# Substitutions in an antibody Fv against a PEGA domain

The target is a PEGA domain-containing protein from Candidatus Rokubacteria bacterium.

Target sequence: MSYVIVRFVEPREVYIDDQAQGSNLAASGKPRALFVGAGVHTFRLGGAADVDPPTQKLDVPERPILDPFSVAFHKC

Starting Fv (heavy chain H: and light chain L:, each numbered sequentially; target residues carry no prefix): VH: EVQLQQSGGELAKPGASVKMSCKSSGYTSTHDYMHWAKQAAGAGLEWIGYIQPGTGGAAYNAAFKGKATLAADKSSSTAYMAAAALTSEDSAVYYCARENHNYLDYWGQGTTLTVSS VL: DVLMTQAPLTLPVSLGDQASISCRSSQADPNNMLNLFLEWYLQKPGQSPALLIYKASNRFSGVPDRFSGSGSGTDFTLKISRVEAEDLGVYYCFQGLQFPFTFGGGTKLEIK

Backbone model:
């Protein structure tokens, strides 16, 4: 099992393997730790089609909440 | 212990393509991102993009889309960067760097590319 | 793209002096997130860059305690309390918050 943060310039719904996970940001504006199984997952963001790359297929290592795995997207 | 060994310097003609390598040793993770950066003579560093060797997942600085292509071969622990349609402005030292825990902790020694005018 | 502006561009010092290098982001940071992804690198003459500071203020393993980083929002500072010969080179700040990730223009620390 693993914790992941998704970095993006603004709050967006995160989808992991097409399942909604909630926002990438907590109400404070800080990254929100998402809980997911270790292994290969496909990440994408909801909302407007202004995200680059549009999806990322990544192999997520086991990471504790204080040292999460990071995924970043660019707003284009 | 952790080492990133980059391929030797390249001399290329305008319009050609080049492929350089970054071989990692001293760790076995394929989850860490491998970043690439460019440093032209007398200039600062410019981020090109990254790749996750385990999946081939990659992301690019828009300035290098169409110029640079990142790849990895996890069986040989080697990451690659190819550059196409070379011009003299592509002449630079190119670095690979490992991202572990959200910072670039180890860097290769650099590969010098010289594109003749 | 986020522009990271460093000052000064060249910093001549005598050995034993204190040195201070600034880095400023062109992008507003209303949620104070940049410090979490703000790093400092030193490139010594003829060498690759090496990590000094991550998360704005944390020294990387093996970095002497004469190096300290500080700042928040858009303004960051690297200080060297007493410059040694091994500290000479070019210092770069780096933001890993937004794509494209960007380096500052560099500050060359050199002997007067």
């Amino acid at each position: 099992m693993s914790y992941v943060i998704v970095r993006f310039v603004e709050p967006r719904e995160v989808y992991i393997d097409d399942q909604a996970q909630g926002s990438n940001l907590a109400a404070s504006g800080k990254p929100r730790a998402l809980f997911v199984g270790a292994g290969v997952h496909t990440f994408r963001l909801g909302g407007a089609a202004d995200v680059d790359p549009p999806t990322q297929k990544l192999d997520v290592p086991e990471r504790p909440i204080l040292d999460p795995f990071s995924v970043a997207f660019h707003k284009c | 212990e952790v080492q990133l060994q980059q391929s030797g310097g390249e001399l290329a003609k305008p319009g050609a393509s080049v492929k350089m390598s970054c071989k990692s040793s001293g760790y076995t993770s394929t989850h860490d991102y491998m970043h690439w950066a460019k440093q032209a003579a007398g200039a600062g560093l410019e981020w090109i993009g990254y790749i996750q060797p385990g999946t081939g997942g990659a992301a690019y600085n828009a300035a290098f889309k169409g110029k640079a292509t990142l790849a990895a071969d996890k069986s040989s622990s080697t990451a690659y960067m190819a550059a196409a349609a070379l011009t003299s402005e592509d002449s630079a030292v190119y670095y690979c760097a490992r991202e572990n825990h959200n910072y670039l902790d180890y860097w290769g020694q650099g590969t010098t590319l010289t594109v003749s005018s | 793209d986020v522009l990271m502006t460093q000052a000064p561009l060249t910093l001549p010092v005598s050995l034993g002096d204190q040195a201070s290098i600034s880095c400023r982001s062109s992008q507003a940071d209303p949620n104070n997130m940049l410090n979490l992804f703000l790093e400092w690198y030193l490139q010594k003459p003829g060498q690759s860059p090496a990590l000094l500071i991550y998360k704005a203020s944390n020294r990387f393993s093996g970095v002497p305690d004469r190096f300290s980083g500080s700042g928040s929002g858009t303004d960051f500072t690297l200080k060297i309390s007493r410059v040694e010969a091994e500290d000479l080179g070019v210092y770069y700040c780096f933001q890993g918050l937004q794509f494209p990730f960007t380096f500052g223009g560099g500050t060359k620390l050199e002997i007067k």

All structures and binding outcomes here are computed predictions, not measurements.

## Trial 1

H:A58T + H:N100K + L:F99Y ranked higher than the starting design and became the current lead. In CDR-H3, H:K100 gained a backbone hydrogen bond to R63, where asparagine had made no stable contact. L:Y99 kept the phenylalanine's contacts with A72, F73 and H74, while H:T58 had no lasting partner. The new bond may have helped, but no substitution was tested alone.

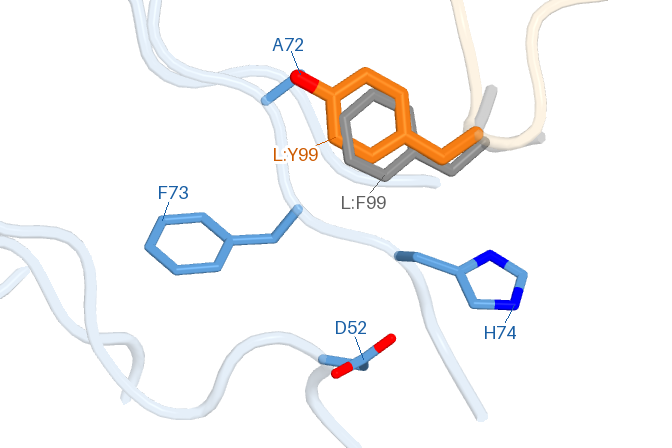
L:F99Y beside D52, A72, F73 and H74, with the old side chain gray, the new one orange and target residues blue. Only one of the repeated predictions is pictured each time, with dashes for its possible hydrogen bonds; the text counts only contacts that most of the models share.

## Trial 2

H:H101R + L:N31R was expected to reduce affinity and was dropped. H:R101 replaced histidine's hydrogen bond to D67 with a salt bridge, but brought positive charge close to R63, which may have offset the benefit. In CDR-L1, L:R31 lay against P11 and L25 instead of G29.

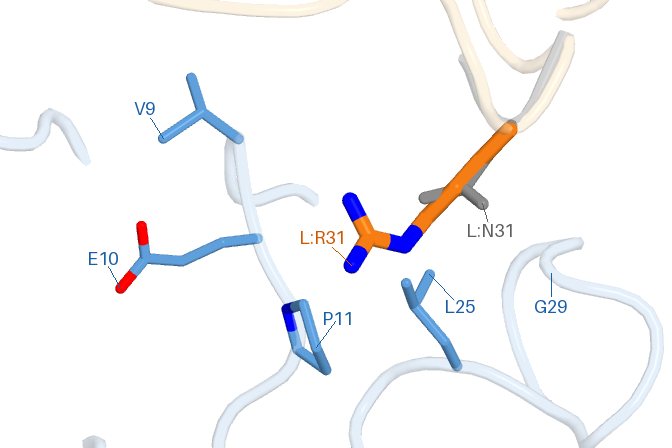
L:N31R with V9, E10, P11, L25 and G29.

## Trial 3

H:Q52D + L:M33F + L:Q98I was a far poorer predicted binder than the current lead. The complex could not be modelled reliably, so the new contacts are unknown. H:Q52 had hydrogen-bonded to the backbone of D59, where an aspartate might be repelled. L:M33 had rested against L25 and P31, and L:Q98 against V9.

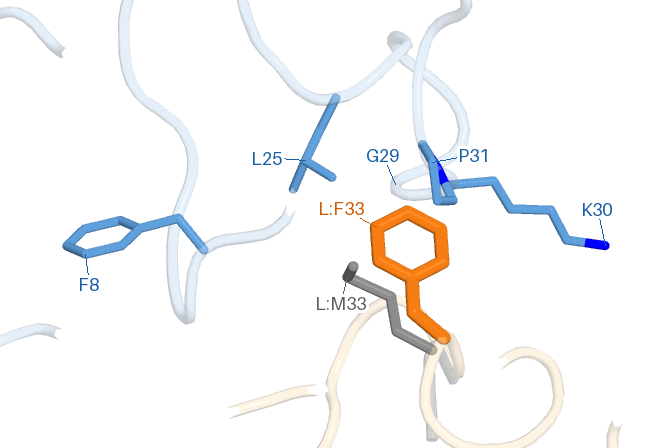
L:M33F laid onto the earlier pose, with F8, L25, G29, K30 and P31.

## Trial 4

H:H31E + H:Y50F + L:G96I was predicted to be highly damaging. H:E31 still lay against D59 and P61, but now placed one acid beside another. H:F50 lacked the hydroxyl with which tyrosine had bonded to Q56. Either change could explain the loss, while L:I96 preserved the backbone bond to R7.

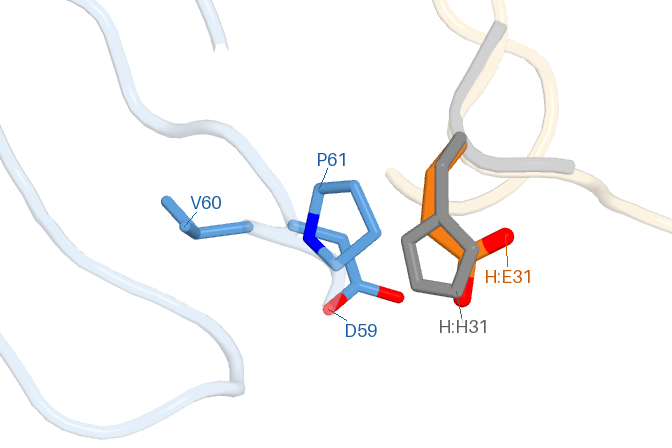
H:H31E with D59, V60 and P61.

## Trial 5

H:G57E + H:N102G ranked far lower than the current lead, and its pose was uncertain. H:N102 had hydrogen-bonded to S70 and the P68 backbone, a job for which glycine has no side chain. H:G57 had only grazed K57, and any attraction between glutamate and that lysine did not rescue the pair.

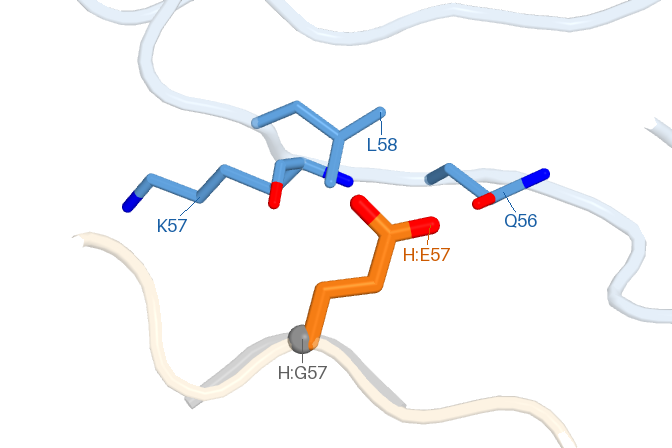
H:G57E laid onto the earlier pose, with Q56, K57 and L58.

## Trial 6

L:G96S + L:P100G, both in CDR-L3, was expected to enhance affinity and was carried forward. L:S96 kept the backbone bond to R7 and added a side-chain bond, while H:E99 formed a salt bridge with the same arginine. Position L:100 remained at the fringe of H74, so glycine may have acted by letting the loop relax.

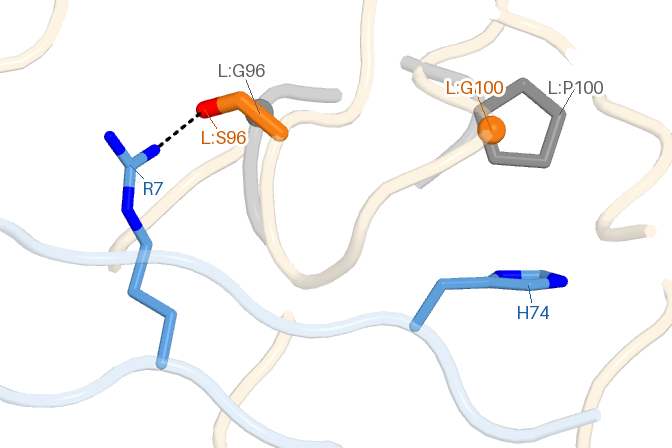
L:G96S + L:P100G with R7 and H74.

## Trial 7

H:D32Q + H:Y33N was expected to be a much weaker binder than the current lead. Neutral H:Q32 gave up the salt bridge to R63. H:N33 lost both the tyrosine's contact with F69 and its hydrogen bond to the S70 backbone, probably because it was too short to reach.

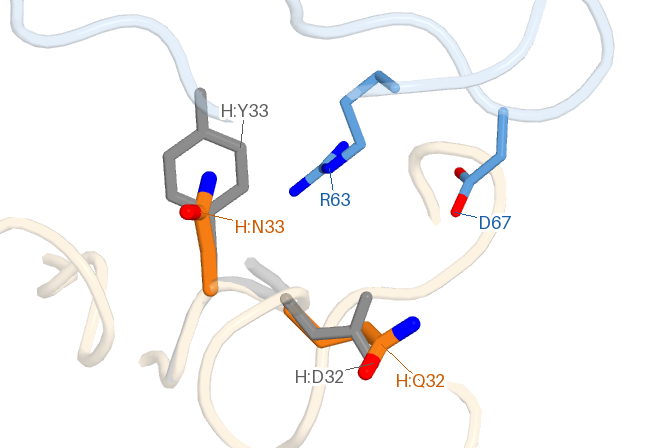
H:Y33N + H:D32Q with R63 and D67, the old binder laid onto the new pose.

## Trial 8

H:Y33N + H:E99D + L:Q98E was predicted to reduce affinity sharply. H:N33 again found no stable partner. H:D99 kept its charge but lost the salt bridge to R7, suggesting that glutamate's extra length mattered. L:E98 retained a hydrogen bond to H74 but no longer rested against V9.

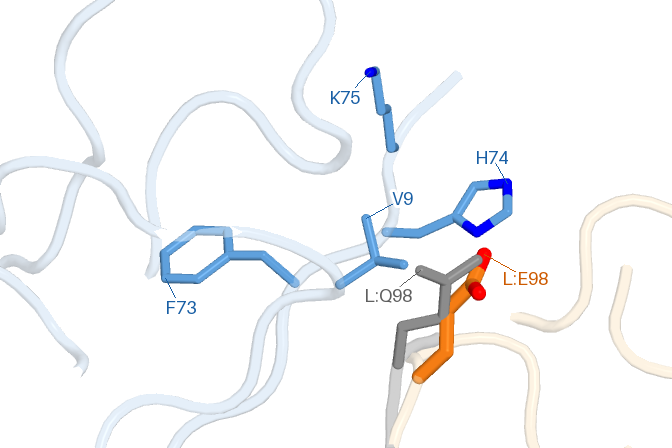
L:Q98E with V9, F73, H74 and K75.

## Trial 9

L:Y99H + L:F101Y ranked far higher and became the current lead. L:Y101 kept phenylalanine's contact with A72, reached H74 and hydrogen-bonded to R7 through its added hydroxyl. L:H99 left the tyrosine's broad patch of D52, P53 and A72 to H74, and instead lay against K75 and bonded to its backbone. H:N102 also gained a bond to R7, so a richer polar network plausibly contributed.

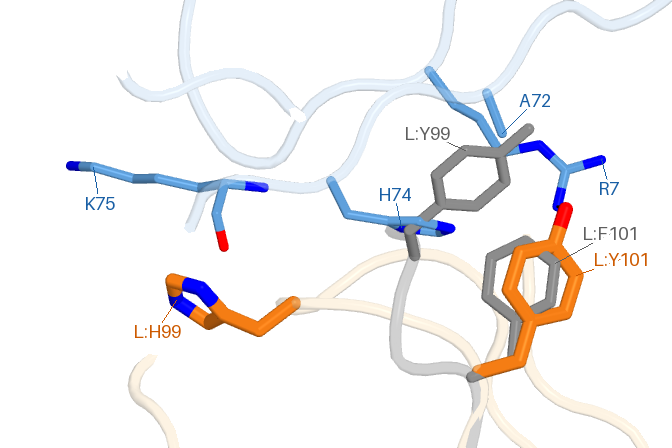
L:Y99H + L:F101Y with R7, A72, H74 and K75, the old binder laid onto the new pose.

## Trial 10

H:Y33S + H:T55S + L:G100P was a much poorer predicted binder than the current lead, and gave no trustworthy pose. The variant removed the ring that had met F69 and trimmed a methyl group from H:T55, which had lain along K57, L58 and D59. It also restored a rigid proline to CDR-L3. Any of these could have been responsible.

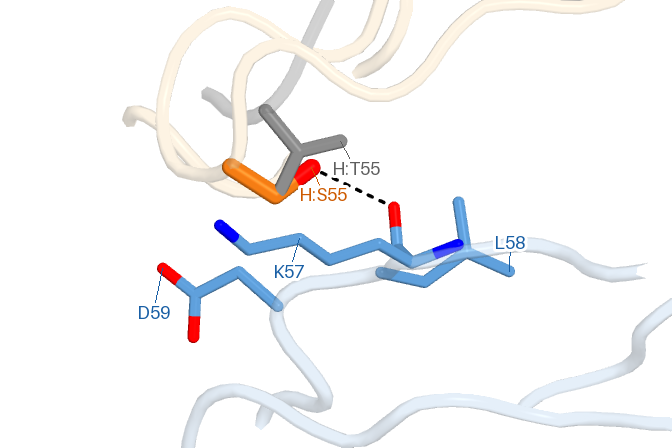
H:T55S with K57, L58 and D59.

## Trial 11

H:T58A + L:G100P, a return to two starting residues, ranked far lower. Both positions were marginal to the interface before and after, so their own contacts do not explain the result. Elsewhere, the hydrogen bonds from L:H99 to K75, H:Y50 to Q56 and H:N102 to S70 disappeared, hinting at an effect on loop shape.

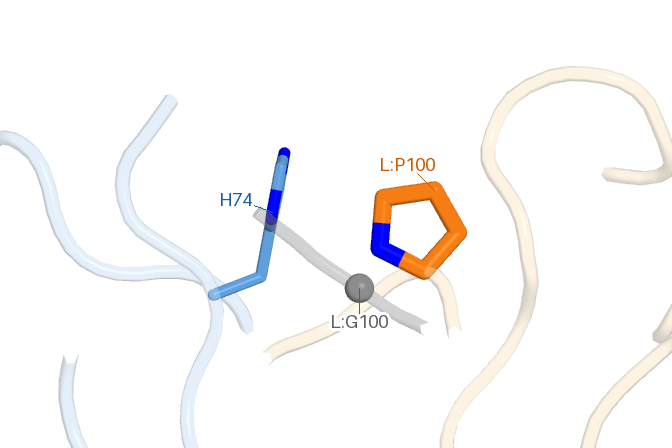
L:G100P with H74.

## Trial 12

H:K100E + L:N32E was expected to weaken binding greatly. The two positions kept their backbone bonds, to R63 and K30 respectively, but the H:D32 salt bridge to R63 was lost, as was the L:H99 bond to K75. The added acids may have disturbed neighbouring interactions, even though both sat near positive target residues.

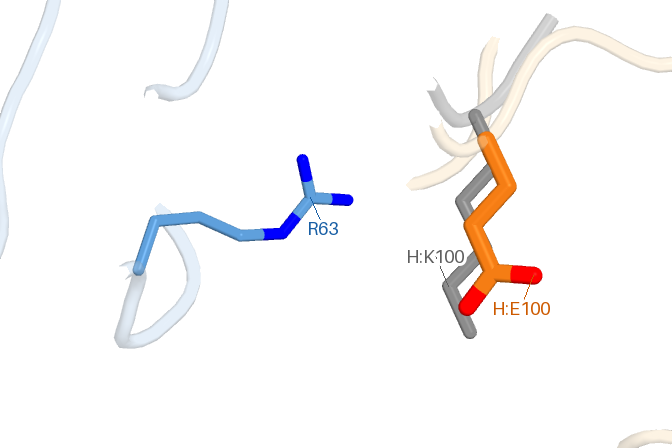
H:K100E with R63.

## Trial 13

H:D32N + H:E99Q + H:H101M was predicted to be severely damaging, and the binder could not be placed with confidence. The amides removed the charges that had paired with R63 and R7, and methionine could not reproduce histidine's hydrogen bond to D67. Similar size was apparently no substitute for charge and polarity.

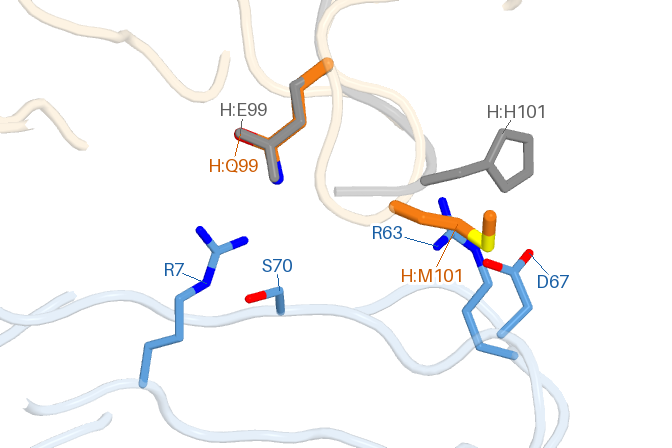
H:H101M + H:E99Q laid onto the earlier pose, with R7, R63, D67 and S70.

## Trial 14

H:D32Q + L:G100L ranked far below the current lead. Glutamine again forfeited the R63 salt bridge. L:L100 made fuller contact with H74 than glycine had, but neighbouring L:H99 moved away from K75, so the added bulk may have reshaped the loop.

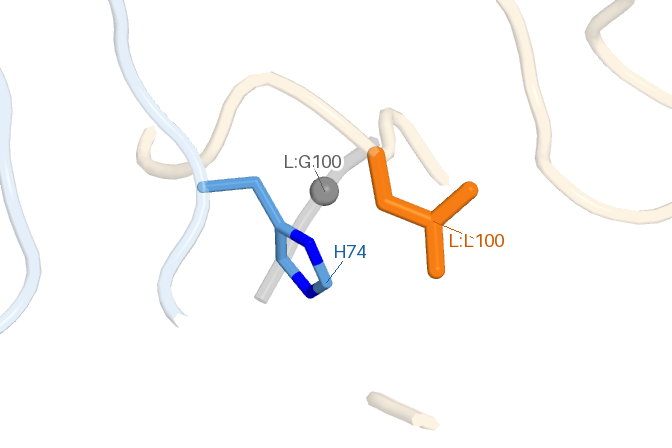
L:G100L with H74.

## Trial 15

H:T58D + L:L36I + L:Y101R was expected to be a weaker binder. L:R101 lost the tyrosine's contacts with A72 and H74 and turned a hydrogen bond with R7 into a meeting of like charges, the likeliest cause. L:I36 kept P31 and also touched K30, while H:D58 stayed at the edge of P53.

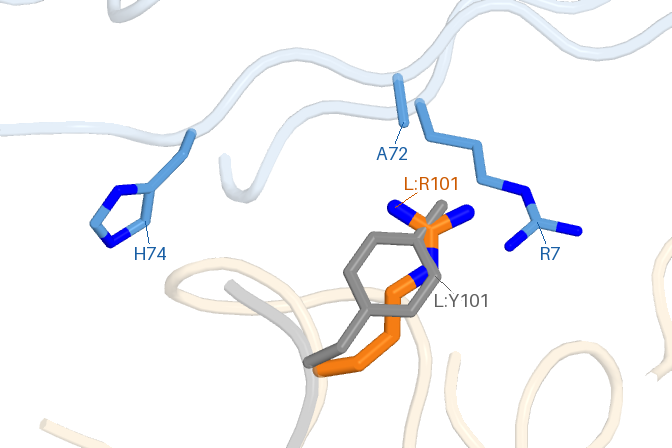
L:Y101R with R7, A72 and H74.

## Trial 16

H:Y50N + L:N31D was predicted to reduce affinity. The shorter H:N50 no longer reached Q56. L:D31 settled against G29 and lost the backbone bond to K30, rather than pairing with that lysine. L:H99 also lost its hold on K75.

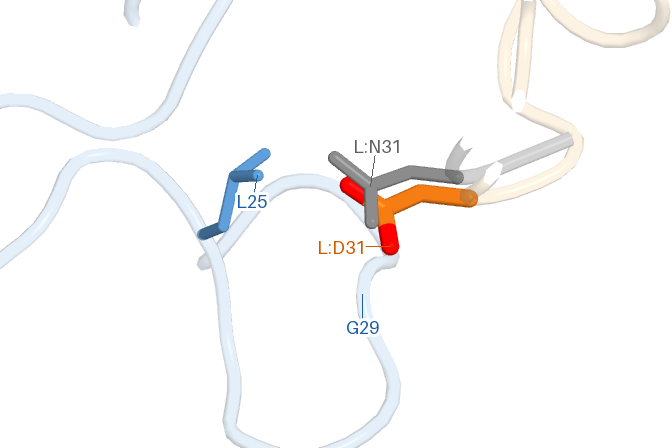
L:N31D with L25 and G29.

## Trial 17

H:H31G + L:G100A ranked lower than the current lead. H:H31 had hydrogen-bonded to D59 and rested against D59 and P61, whereas glycine only brushed that surface. L:A100 made no stable contact. The missing histidine offers a direct explanation, although alanine may also have constrained CDR-L3.

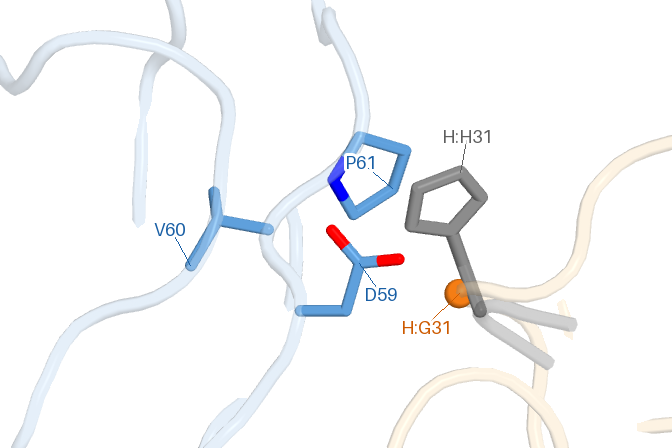
H:H31G with D59, V60 and P61.

## The final design and what the target favors

The best design came from trial 9 and ranked far higher than the start, with a confidently modelled interface. It carried H:A58T + H:N100K + L:G96S + L:F99H + L:P100G + L:F101Y.

Final sequence: VH: EVQLQQSGGELAKPGASVKMSCKSSGYTSTHDYMHWAKQAAGAGLEWIGYIQPGTGGTAYNAAFKGKATLAADKSSSTAYMAAAALTSEDSAVYYCAREKHNYLDYWGQGTTLTVSS VL: DVLMTQAPLTLPVSLGDQASISCRSSQADPNNMLNLFLEWYLQKPGQSPALLIYKASNRFSGVPDRFSGSGSGTDFTLKISRVEAEDLGVYYCFQSLQHGYTFGGGTKLEIK

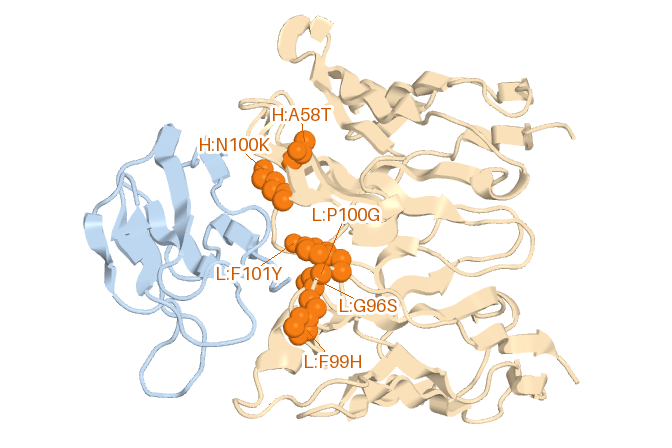
The final complex, with the target pale blue, the binder pale orange and the side chains that differ from the start as orange spheres.

Because substitutions always came in groups, the preferences at single positions are inferences. The predictions favored surrounding R7 with polar partners: a long acid at H:E99, hydroxyls at L:S96 and L:Y101, and an amide at H:N102. R63 was best served by the acid H:D32, alongside the backbone of H:K100. Histidines suited H:31 beside D59, H:101 beside D67 and L:99 beside K75.

The models also favored tyrosines at H:33 and H:50, whose length and hydroxyls reached S70 and Q56, with the H:Y33 ring against F69. Polar H:Q52 and H:T55 followed the K57 to D59 strand, while hydrophobic L:M33, L:L36 and L:F37 gathered around P31. Glycine was preferred at L:100 despite scarcely meeting the target, as every later variant that replaced it ranked lower.

The predictions argued against neutralizing H:D32 or H:E99, shortening H:Y33 or H:Y50, and placing an acid beside D59 or an arginine beside R7 or R63. Even an opposite charge near a target residue was no guarantee of predicted gain when existing bonds were lost.